# Side-chain changes in a minibinder against an Hsp90 activator homologue

The starting design is a 78-residue minibinder with three helices, seated against helices, strands and loops of its target, an Activator of Hsp90 ATPase homologue 1/2-like C-terminal domain-containing protein from Actinomycetes.

Starting binder: MKMTQKEQREKFKKEKEELLRQLEEEVKSSKAPPEIRKKQEELLEKLKYIVESNLLSFAWFAIDMMKNILKKFKKENS

Target: MLIPKERSWRADSWPASASAASRTRRPLGSGAAFSRSPIRTETRWCSSVSEFADDQGAPVTATISLGADIAHPVSAVWTAFADTDQRVQWGVPEGEEMVCDIDEFRPGGSIRARCGAPGALEFASTGQYCALMPERHIVTTETLTKADEILSTAIITWTLTATSTGTRVELVDQVVSFVGQGMIDGHRNGHDICLRQLGAFLSS

The predicted pose of the binder on its target:
């Protein structure tokens, strides 16, 4: 039988067994942050993430738009995204670590990274490259987890435009947070930090 | 002028410490029924593990989570 050409998004592998087993029945108390709805009727991939959401439990969505002018040729900027060894140097805040376990840099390729404090990479990011046009754009999905809890999921579009003085880099992050507004604010701050680091990285 | 990453980490560390102090006080002084107080204690301990790191991409998430839980404890204790 043929290997599917990744028509099914495999990064979640939302293992039917694991997701189904994770429902928790919660004693009623007004302090139960994630007890919004009876998990008995929920899908198996939505388990204990809601413990830290607000009382309504509804996901928070946002569109984040940021940009930066990078004083480097578009080819250099593209390589900073395409070369995994470069991306892990600017793509995480200073003093933090990212390890890419899977980075299939091609349309439909899988992405799996871990990040956090050196020696304690508590966050995982999984997703796919949905579109890649050399020196023009990258579209990815990203699902962020910690301790097997899904915290957010996003579609992230990076656009590179050659300019007379270098490259305009723009990003649009369409994010769903399952843990409140702070995750949205964290995405925005993290992108801002990384855009600044990208310019500094290329100038080093 | 925007804060440096070091300044951001220090600011968020101080804010987390203050929020933890307030959360601990709410649980310690709670007059809610025993079952609710037990769940408050359990949730606070779990929250402490989740927010222990001082990572910048986590800081905003951690602060918001702690504020939400603090608000819920205050409502339960009123």
């Amino acid at each position: 039988m043929l290997i599917p050409k990744e028509r099914s998004w495999r990064a979640d592998s939302w293992p039917a067994s694991a997701s189904a087993a994770s429902r928790t029945r919660r004693p009623l108390g007004s302090g139960a942050a994630f007890s919004r709805s009876p998990i008995r009727t929920e899908t198996r991939w939505c388990s204990s993430v809601s413990e830290f959401a607000d009382d309504q439990g509804a996901p928070v969505t946002a569109t984040i738009s940021l940009g930066a002018d990078i004083a480097h040729p578009v080819s250099a900027v593209w390589t900073a995204f395409a070369d995994t060894d470069q991306r892990v140097q600017w793509g995480v805040p200073e003093g933090e670590e990212m390890v890419c376990d899977i980075d299939e840099f091609r349309p439909g390729g899988s992405i799996r990274a871990r990040c956090g404090a050196p020696g304690a990479l508590e966050f995982a990011s999984t997703g796919q490259y949905c579109a890649l046009m050399p020196e023009r754009h990258i579209v990815t999905t990203e699902t962020l987890t910690k301790a097997d809890e899904i915290l957010s999921t996003a579609i992230i579009t990076w656009t590179l435009t050659a300019t007379s003085t270098g490259t305009r880099v723009e990003l649009v992050d369409q994010v769903v947070s399952f843990v409140g507004q702070g995750m949205i604010d964290g995405h925005r701050n993290g992108h801002d930090i990384c855009l600044r680091q990208l310019g500094a990285f290329l100038s080093s | 002028m925007k804060m440096t990453q070091k300044e951001q980490r220090e600011k968020f560390k101080k804010e987390k410490e203050e929020l933890l102090r307030q959360l601990e006080e709410e649980v310690k002084s709670s007059k809610a029924p025993p079952e609710i107080r037990k769940k408050q204690e359990e949730l606070l301990e779990k929250l402490k593990y989740i927010v222990e790191s001082n990572l910048l991409s986590f800081a905003w998430f951690a602060i918001d989570m702690m504020k939400n839980i603090l608000k819920k404890f205050k409502k339960e204790n009123s």

Binder helix 1 makes polar contacts with target E94, E96, N189 and Q197, while helix 2 leans on target F52. The following loop meets target P93 and F123, and helix 3 lies along the target helix around G182. Every structure and outcome here is a model's prediction, untested by experiment.

## Step 1: K39->L and W60->F

Problem: Binder K39, in helix 2, has no steady target contact, while W60, in helix 3, rests on target G182, D185, G186 and N189. What do leucine and phenylalanine do here?

Solution: The pair scores above the start and becomes the working design. F60 keeps the same partners, L39 has none, and binder F61 leaves target L151 as the pose shifts. A smaller ring may suit this glycine-lined surface, though neither change is tested alone.

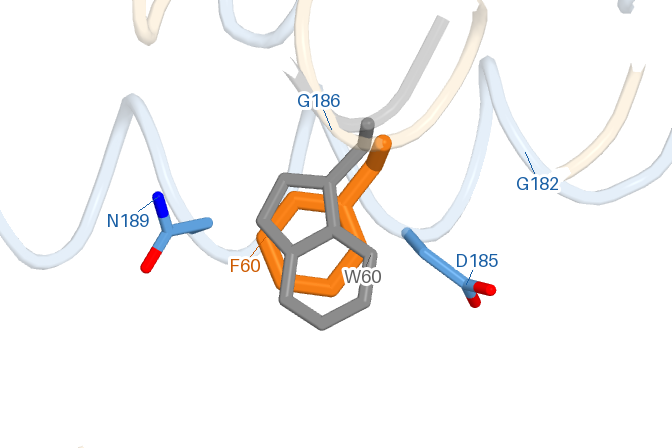
W60->F beside target G182, D185, G186 and N189, with the old side chain gray, the new orange and target residues blue. In every panel, a dashed line is a polar contact in that particular model; the text goes by what most predictions agree on, which may be fewer bonds.

## Step 2: L39->D

Problem: Binder L39 makes no lasting contact with the target. Does an acidic side chain there matter?

Solution: Aspartate scores above leucine and is kept. The pose shifts, adding contacts from binder K2 to target R196, Y49 to target W45 and N68 to the backbone of target F52. D39 itself has no steady partner, so the cause is unclear.

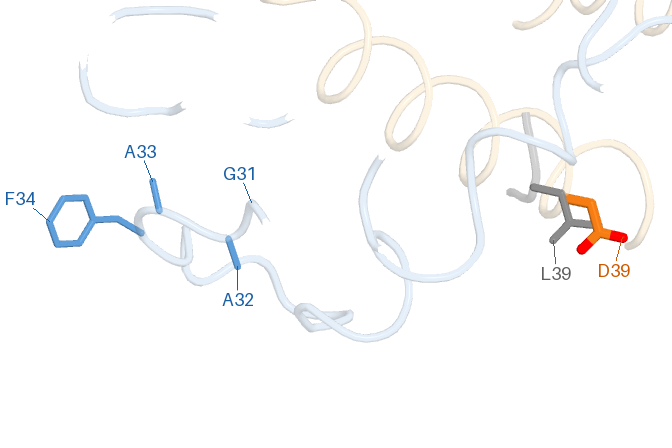
L39->D with target G31, A32, A33 and F34.

## Step 3: I50->Y and E52->N

Problem: In binder helix 2, I50 touches target F52, and E52 has no regular partner. How do tyrosine and asparagine fare?

Solution: They score far below the working design, with no reliable pose. Tyrosine may be too bulky here, but its effect cannot be separated from the lost charge.

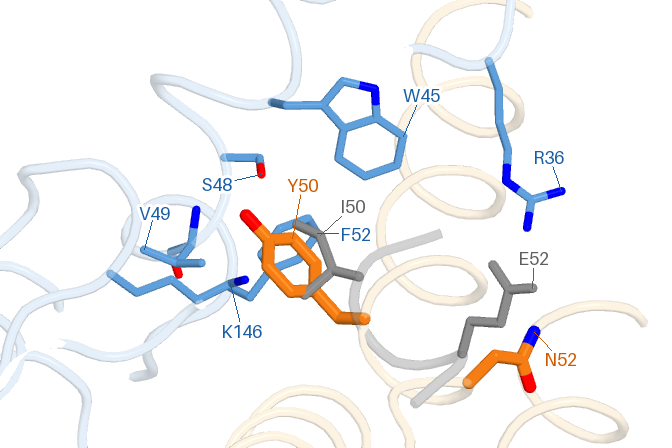
I50->Y and E52->N overlaid on the earlier pose, near target W45, F52 and K146.

## Step 4: L56->W

Problem: Binder loop residue L56 contacts target P93, and its backbone hydrogen-bonds to target E96. What happens with tryptophan?

Solution: The variant scores far below the working design and cannot be placed with confidence. The double ring probably crowds the site, pulling the backbone from its hydrogen bond.

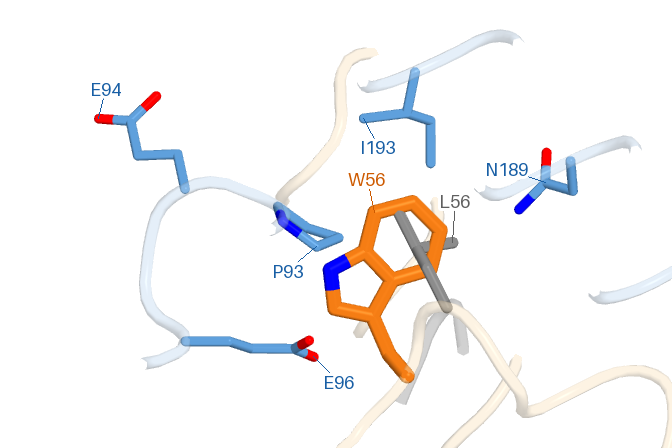
L56->W among target P93, E94, E96 and I193.

## Step 5: Q5->R and F60->Y

Problem: Binder Q5, in helix 1, sits against target P93, E94 and I193, hydrogen-bonding to the E94 backbone and Q197. Binder F60 covers target D185, G186 and N189. What follows from arginine and tyrosine?

Solution: Together they score far below the working design, leaving the pose uncertain. Arginine may be too long to reproduce glutamine's hydrogen bonds, although the new hydroxyl could also contribute.

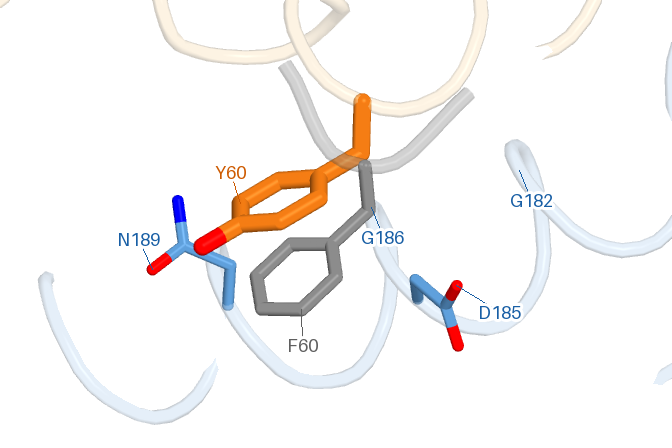
F60->Y against target G182, D185, G186 and N189.

## Step 6: Y49->K

Problem: Binder Y49, in helix 2, leans on target W45. What does swapping its ring for lysine do?

Solution: It scores about level with the working design, which retains Y49. K49 holds no steady contact, suggesting that the ring contact adds little in this pose.

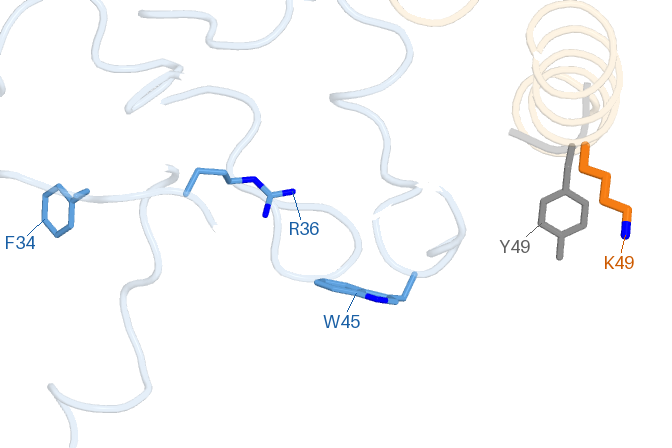
Y49->K near target F34, R36 and W45.

## Step 7: R9->M and K71->I

Problem: Binder R9, in helix 1, forms a salt bridge with target E96 and a hydrogen bond to the target E94 backbone. Binder K71, in helix 3, only grazes target D54. What if both become hydrophobic?

Solution: This version scores far below the working design, and no dependable pose emerges. Methionine can replace neither of arginine's polar interactions, which is the likelier cause, though the changes come together.

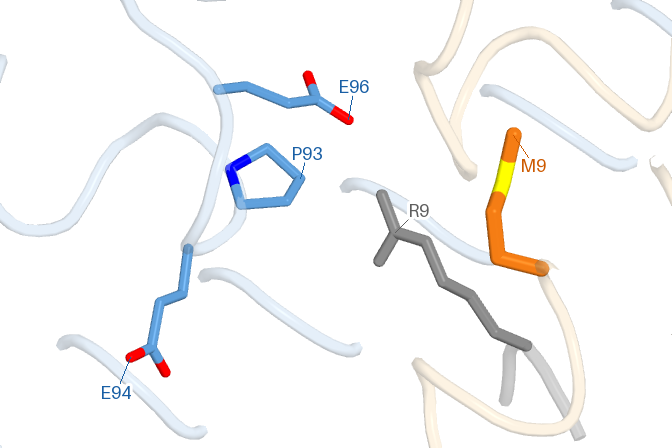
R9->M beside target P93, E94 and E96.

## Step 8: A62->Y

Problem: Binder A62, in helix 3, has no stable target partner. How does a much larger tyrosine compare?

Solution: Tyrosine scores above alanine and joins the working design. It reaches target F123, and in the shifted pose binder L56 gains target I193 while binder L47 and I50 leave target F52. The ring plausibly fills space that a methyl group leaves empty.

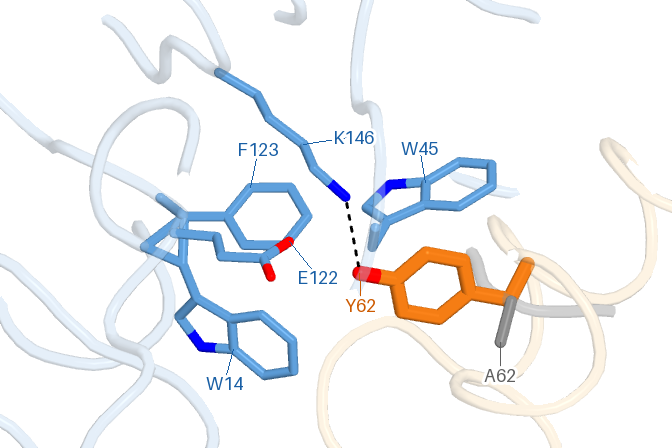
A62->Y, with the old binder overlaid on the new pose, near target W45, E122 and F123.

## Step 9: K2->G and I50->Y

Problem: Binder K2, near the chain's start, lies against target D192 in a salt bridge, and binder I50 now touches target W45. What comes of glycine and tyrosine?

Solution: The combination scores far below the working design, without a trustworthy pose. Glycine removes the salt bridge, but I50->Y also appears in step 3, so either change could be responsible.

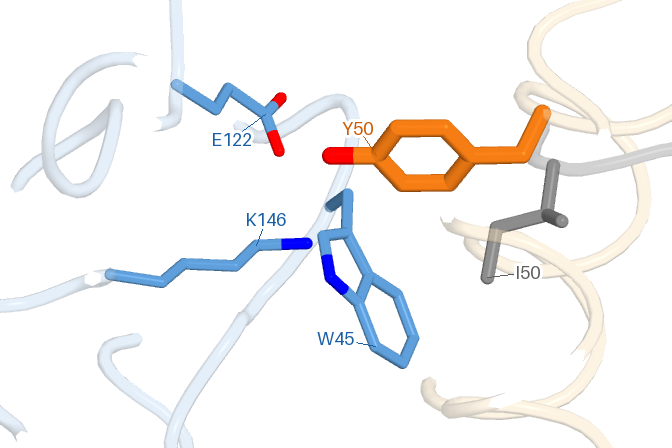
I50->Y overlaid on the earlier pose, near target W45, E122 and K146.

## Step 10: N68->D

Problem: Binder N68, in helix 3, currently lacks a steady contact. What does a negative charge of similar size do?

Solution: The two score about the same, and N68 stays. D68 meets target F52 as the pose moves, but a carboxylate probably gains little from a nonpolar ring.

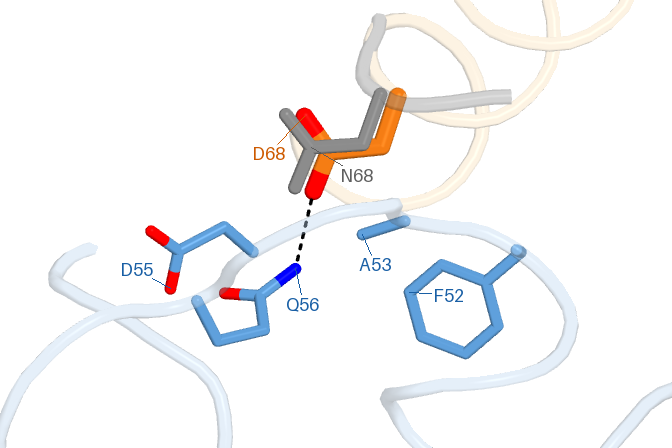
N68->D beside target F52, A53, D55 and Q56.

## Step 11: E45->H

Problem: Binder E45, in helix 2, has no consistent contact with the target. Does histidine alter things?

Solution: It scores roughly even with the working design and is not adopted. The pose shifts, but H45 also finds no partner, which may explain the indifference.

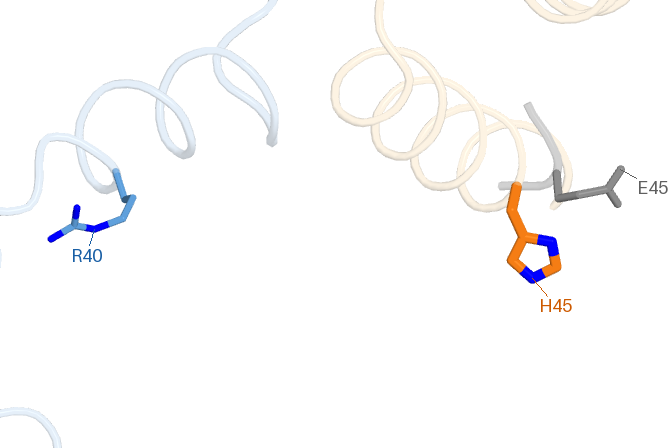
E45->H with target R40.

## Step 12: F58->N

Problem: Binder loop residue F58 nestles against target F123 and L144. How does a small polar amide fare?

Solution: Asparagine scores on a par with phenylalanine, so F58 remains. N58 still touches target F123 and hydrogen-bonds to target E122. The pose moves, bringing binder K46 and I50 onto target W14 and binder S57 onto target P93. These gains may offset the lost ring.

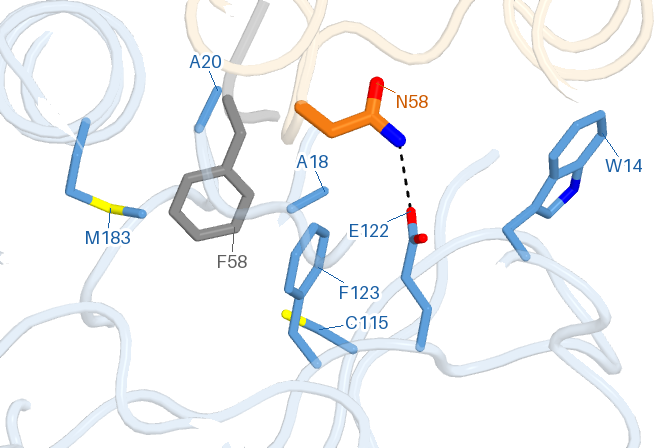
F58->N among target W14, C115, E122 and F123.

## Step 13: F61->S

Problem: Binder F61, in helix 3, sits among target F123, V179 and M183. What is the effect of serine?

Solution: Serine scores far below the working design, and its placement is unresolved. Such a short polar group probably leaves this hydrophobic patch unfilled.

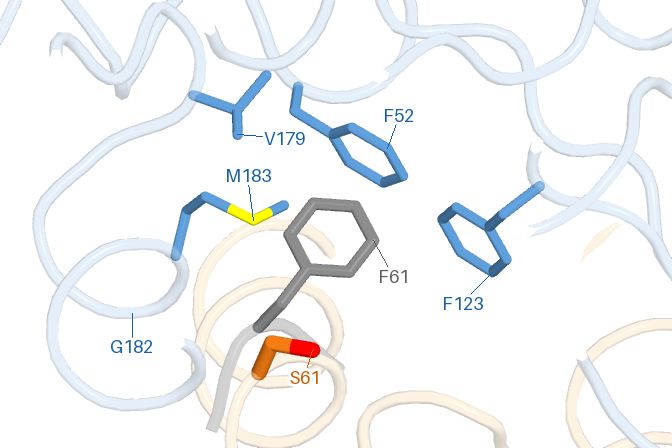
F61->S overlaid on the earlier pose, near target F123, V179 and M183.

## Step 14: F60->H and F61->Y

Problem: Binder F60 lies on target G182, D185, G186 and N189, and binder F61 on target F123, V179 and M183. What if both rings become more polar?

Solution: The pair scores above the working design and is carried forward. Both rings keep their partners. With a shift in pose, binder Y49 hydrogen-bonds to target E122 and binder M65 meets target V49. Histidine may suit its polar neighbours while tyrosine preserves the packing, but neither can be credited alone.

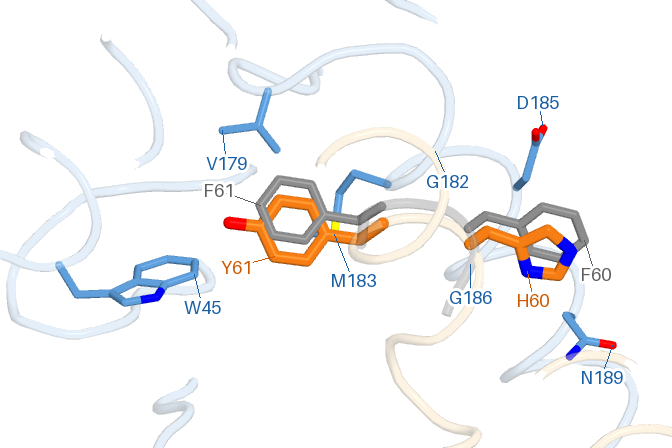
F60->H and F61->Y beside target V179, G182, M183, D185 and N189.

## Step 15: Q8->Y and K72->R

Problem: Binder Q8, in helix 1, hydrogen-bonds to target N189, and binder K72, in helix 3, rests on target F52 and D55. How do tyrosine and arginine compare?

Solution: They score far below the working design. Y8 keeps the hydrogen bond and adds target D192, I193 and R196, while R72 has no steady partner. In the shifted pose, binder M1 and M3 reach target R196, but binder K2 loses its salt bridge to target D192. The losses may outweigh the added packing, with neither change isolated.

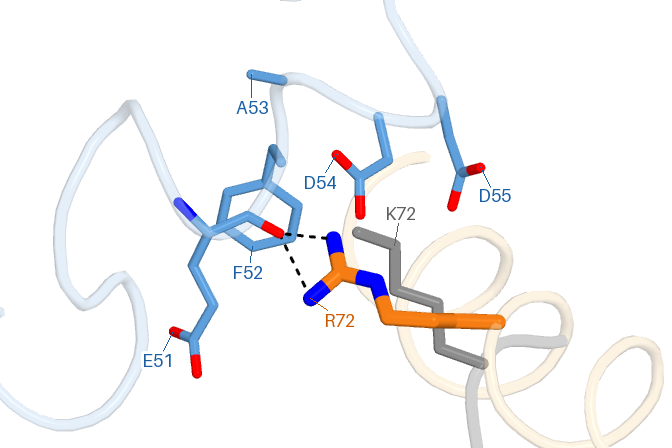
K72->R near target F52, D54 and D55.

## Step 16: F58->M

Problem: Binder F58 now contacts target C115, F123 and L144. What does flexible, hydrophobic methionine do there?

Solution: Methionine scores far below the working design and yields no convincing pose. Perhaps the site needs either a flat ring or a hydrogen-bonding group like asparagine's, although asparagine is tested on an earlier design.

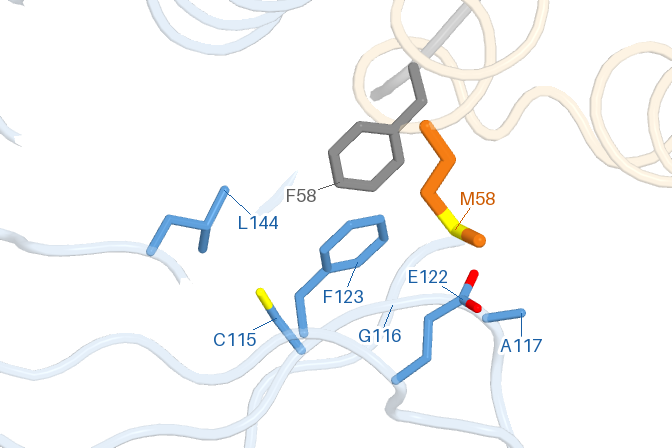
F58->M among target C115, E122, F123 and L144.

## What this target wants

The best design comes from step 14. It carries K39->D, W60->H, F61->Y and A62->Y, scores far above the start and has a confidently predicted interface.

Final binder: MKMTQKEQREKFKKEKEELLRQLEEEVKSSKAPPEIRKDQEELLEKLKYIVESNLLSFAHYYIDMMKNILKKFKKENS

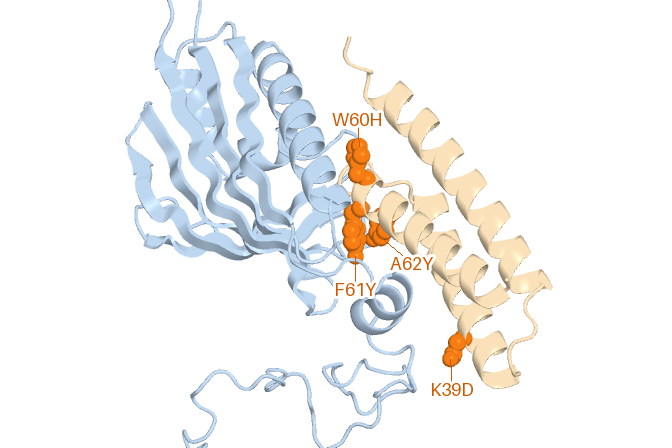
The final complex, with the target pale blue, the binder pale orange and side chains that differ from the start as orange spheres.

The predictions favor a cluster of rings on binder helix 3: a compact one at 60 over target G182 and G186, an aromatic at 61 against target F123, V179 and M183, and tyrosine at 62 on target F123. In the binder loop they favor leucine at 56 and phenylalanine at 58, where asparagine is tolerated. Aspartate is preferred to leucine at binder 39, for unclear reasons.

They also favor keeping the polar links from binder K2, Q5, Q8 and R9 to target D192, Q197, N189 and E96 respectively, though that evidence comes from paired changes. In the binder, they argue against tryptophan at 56, methionine at 58, serine at 61 and, less certainly, tyrosine at 50.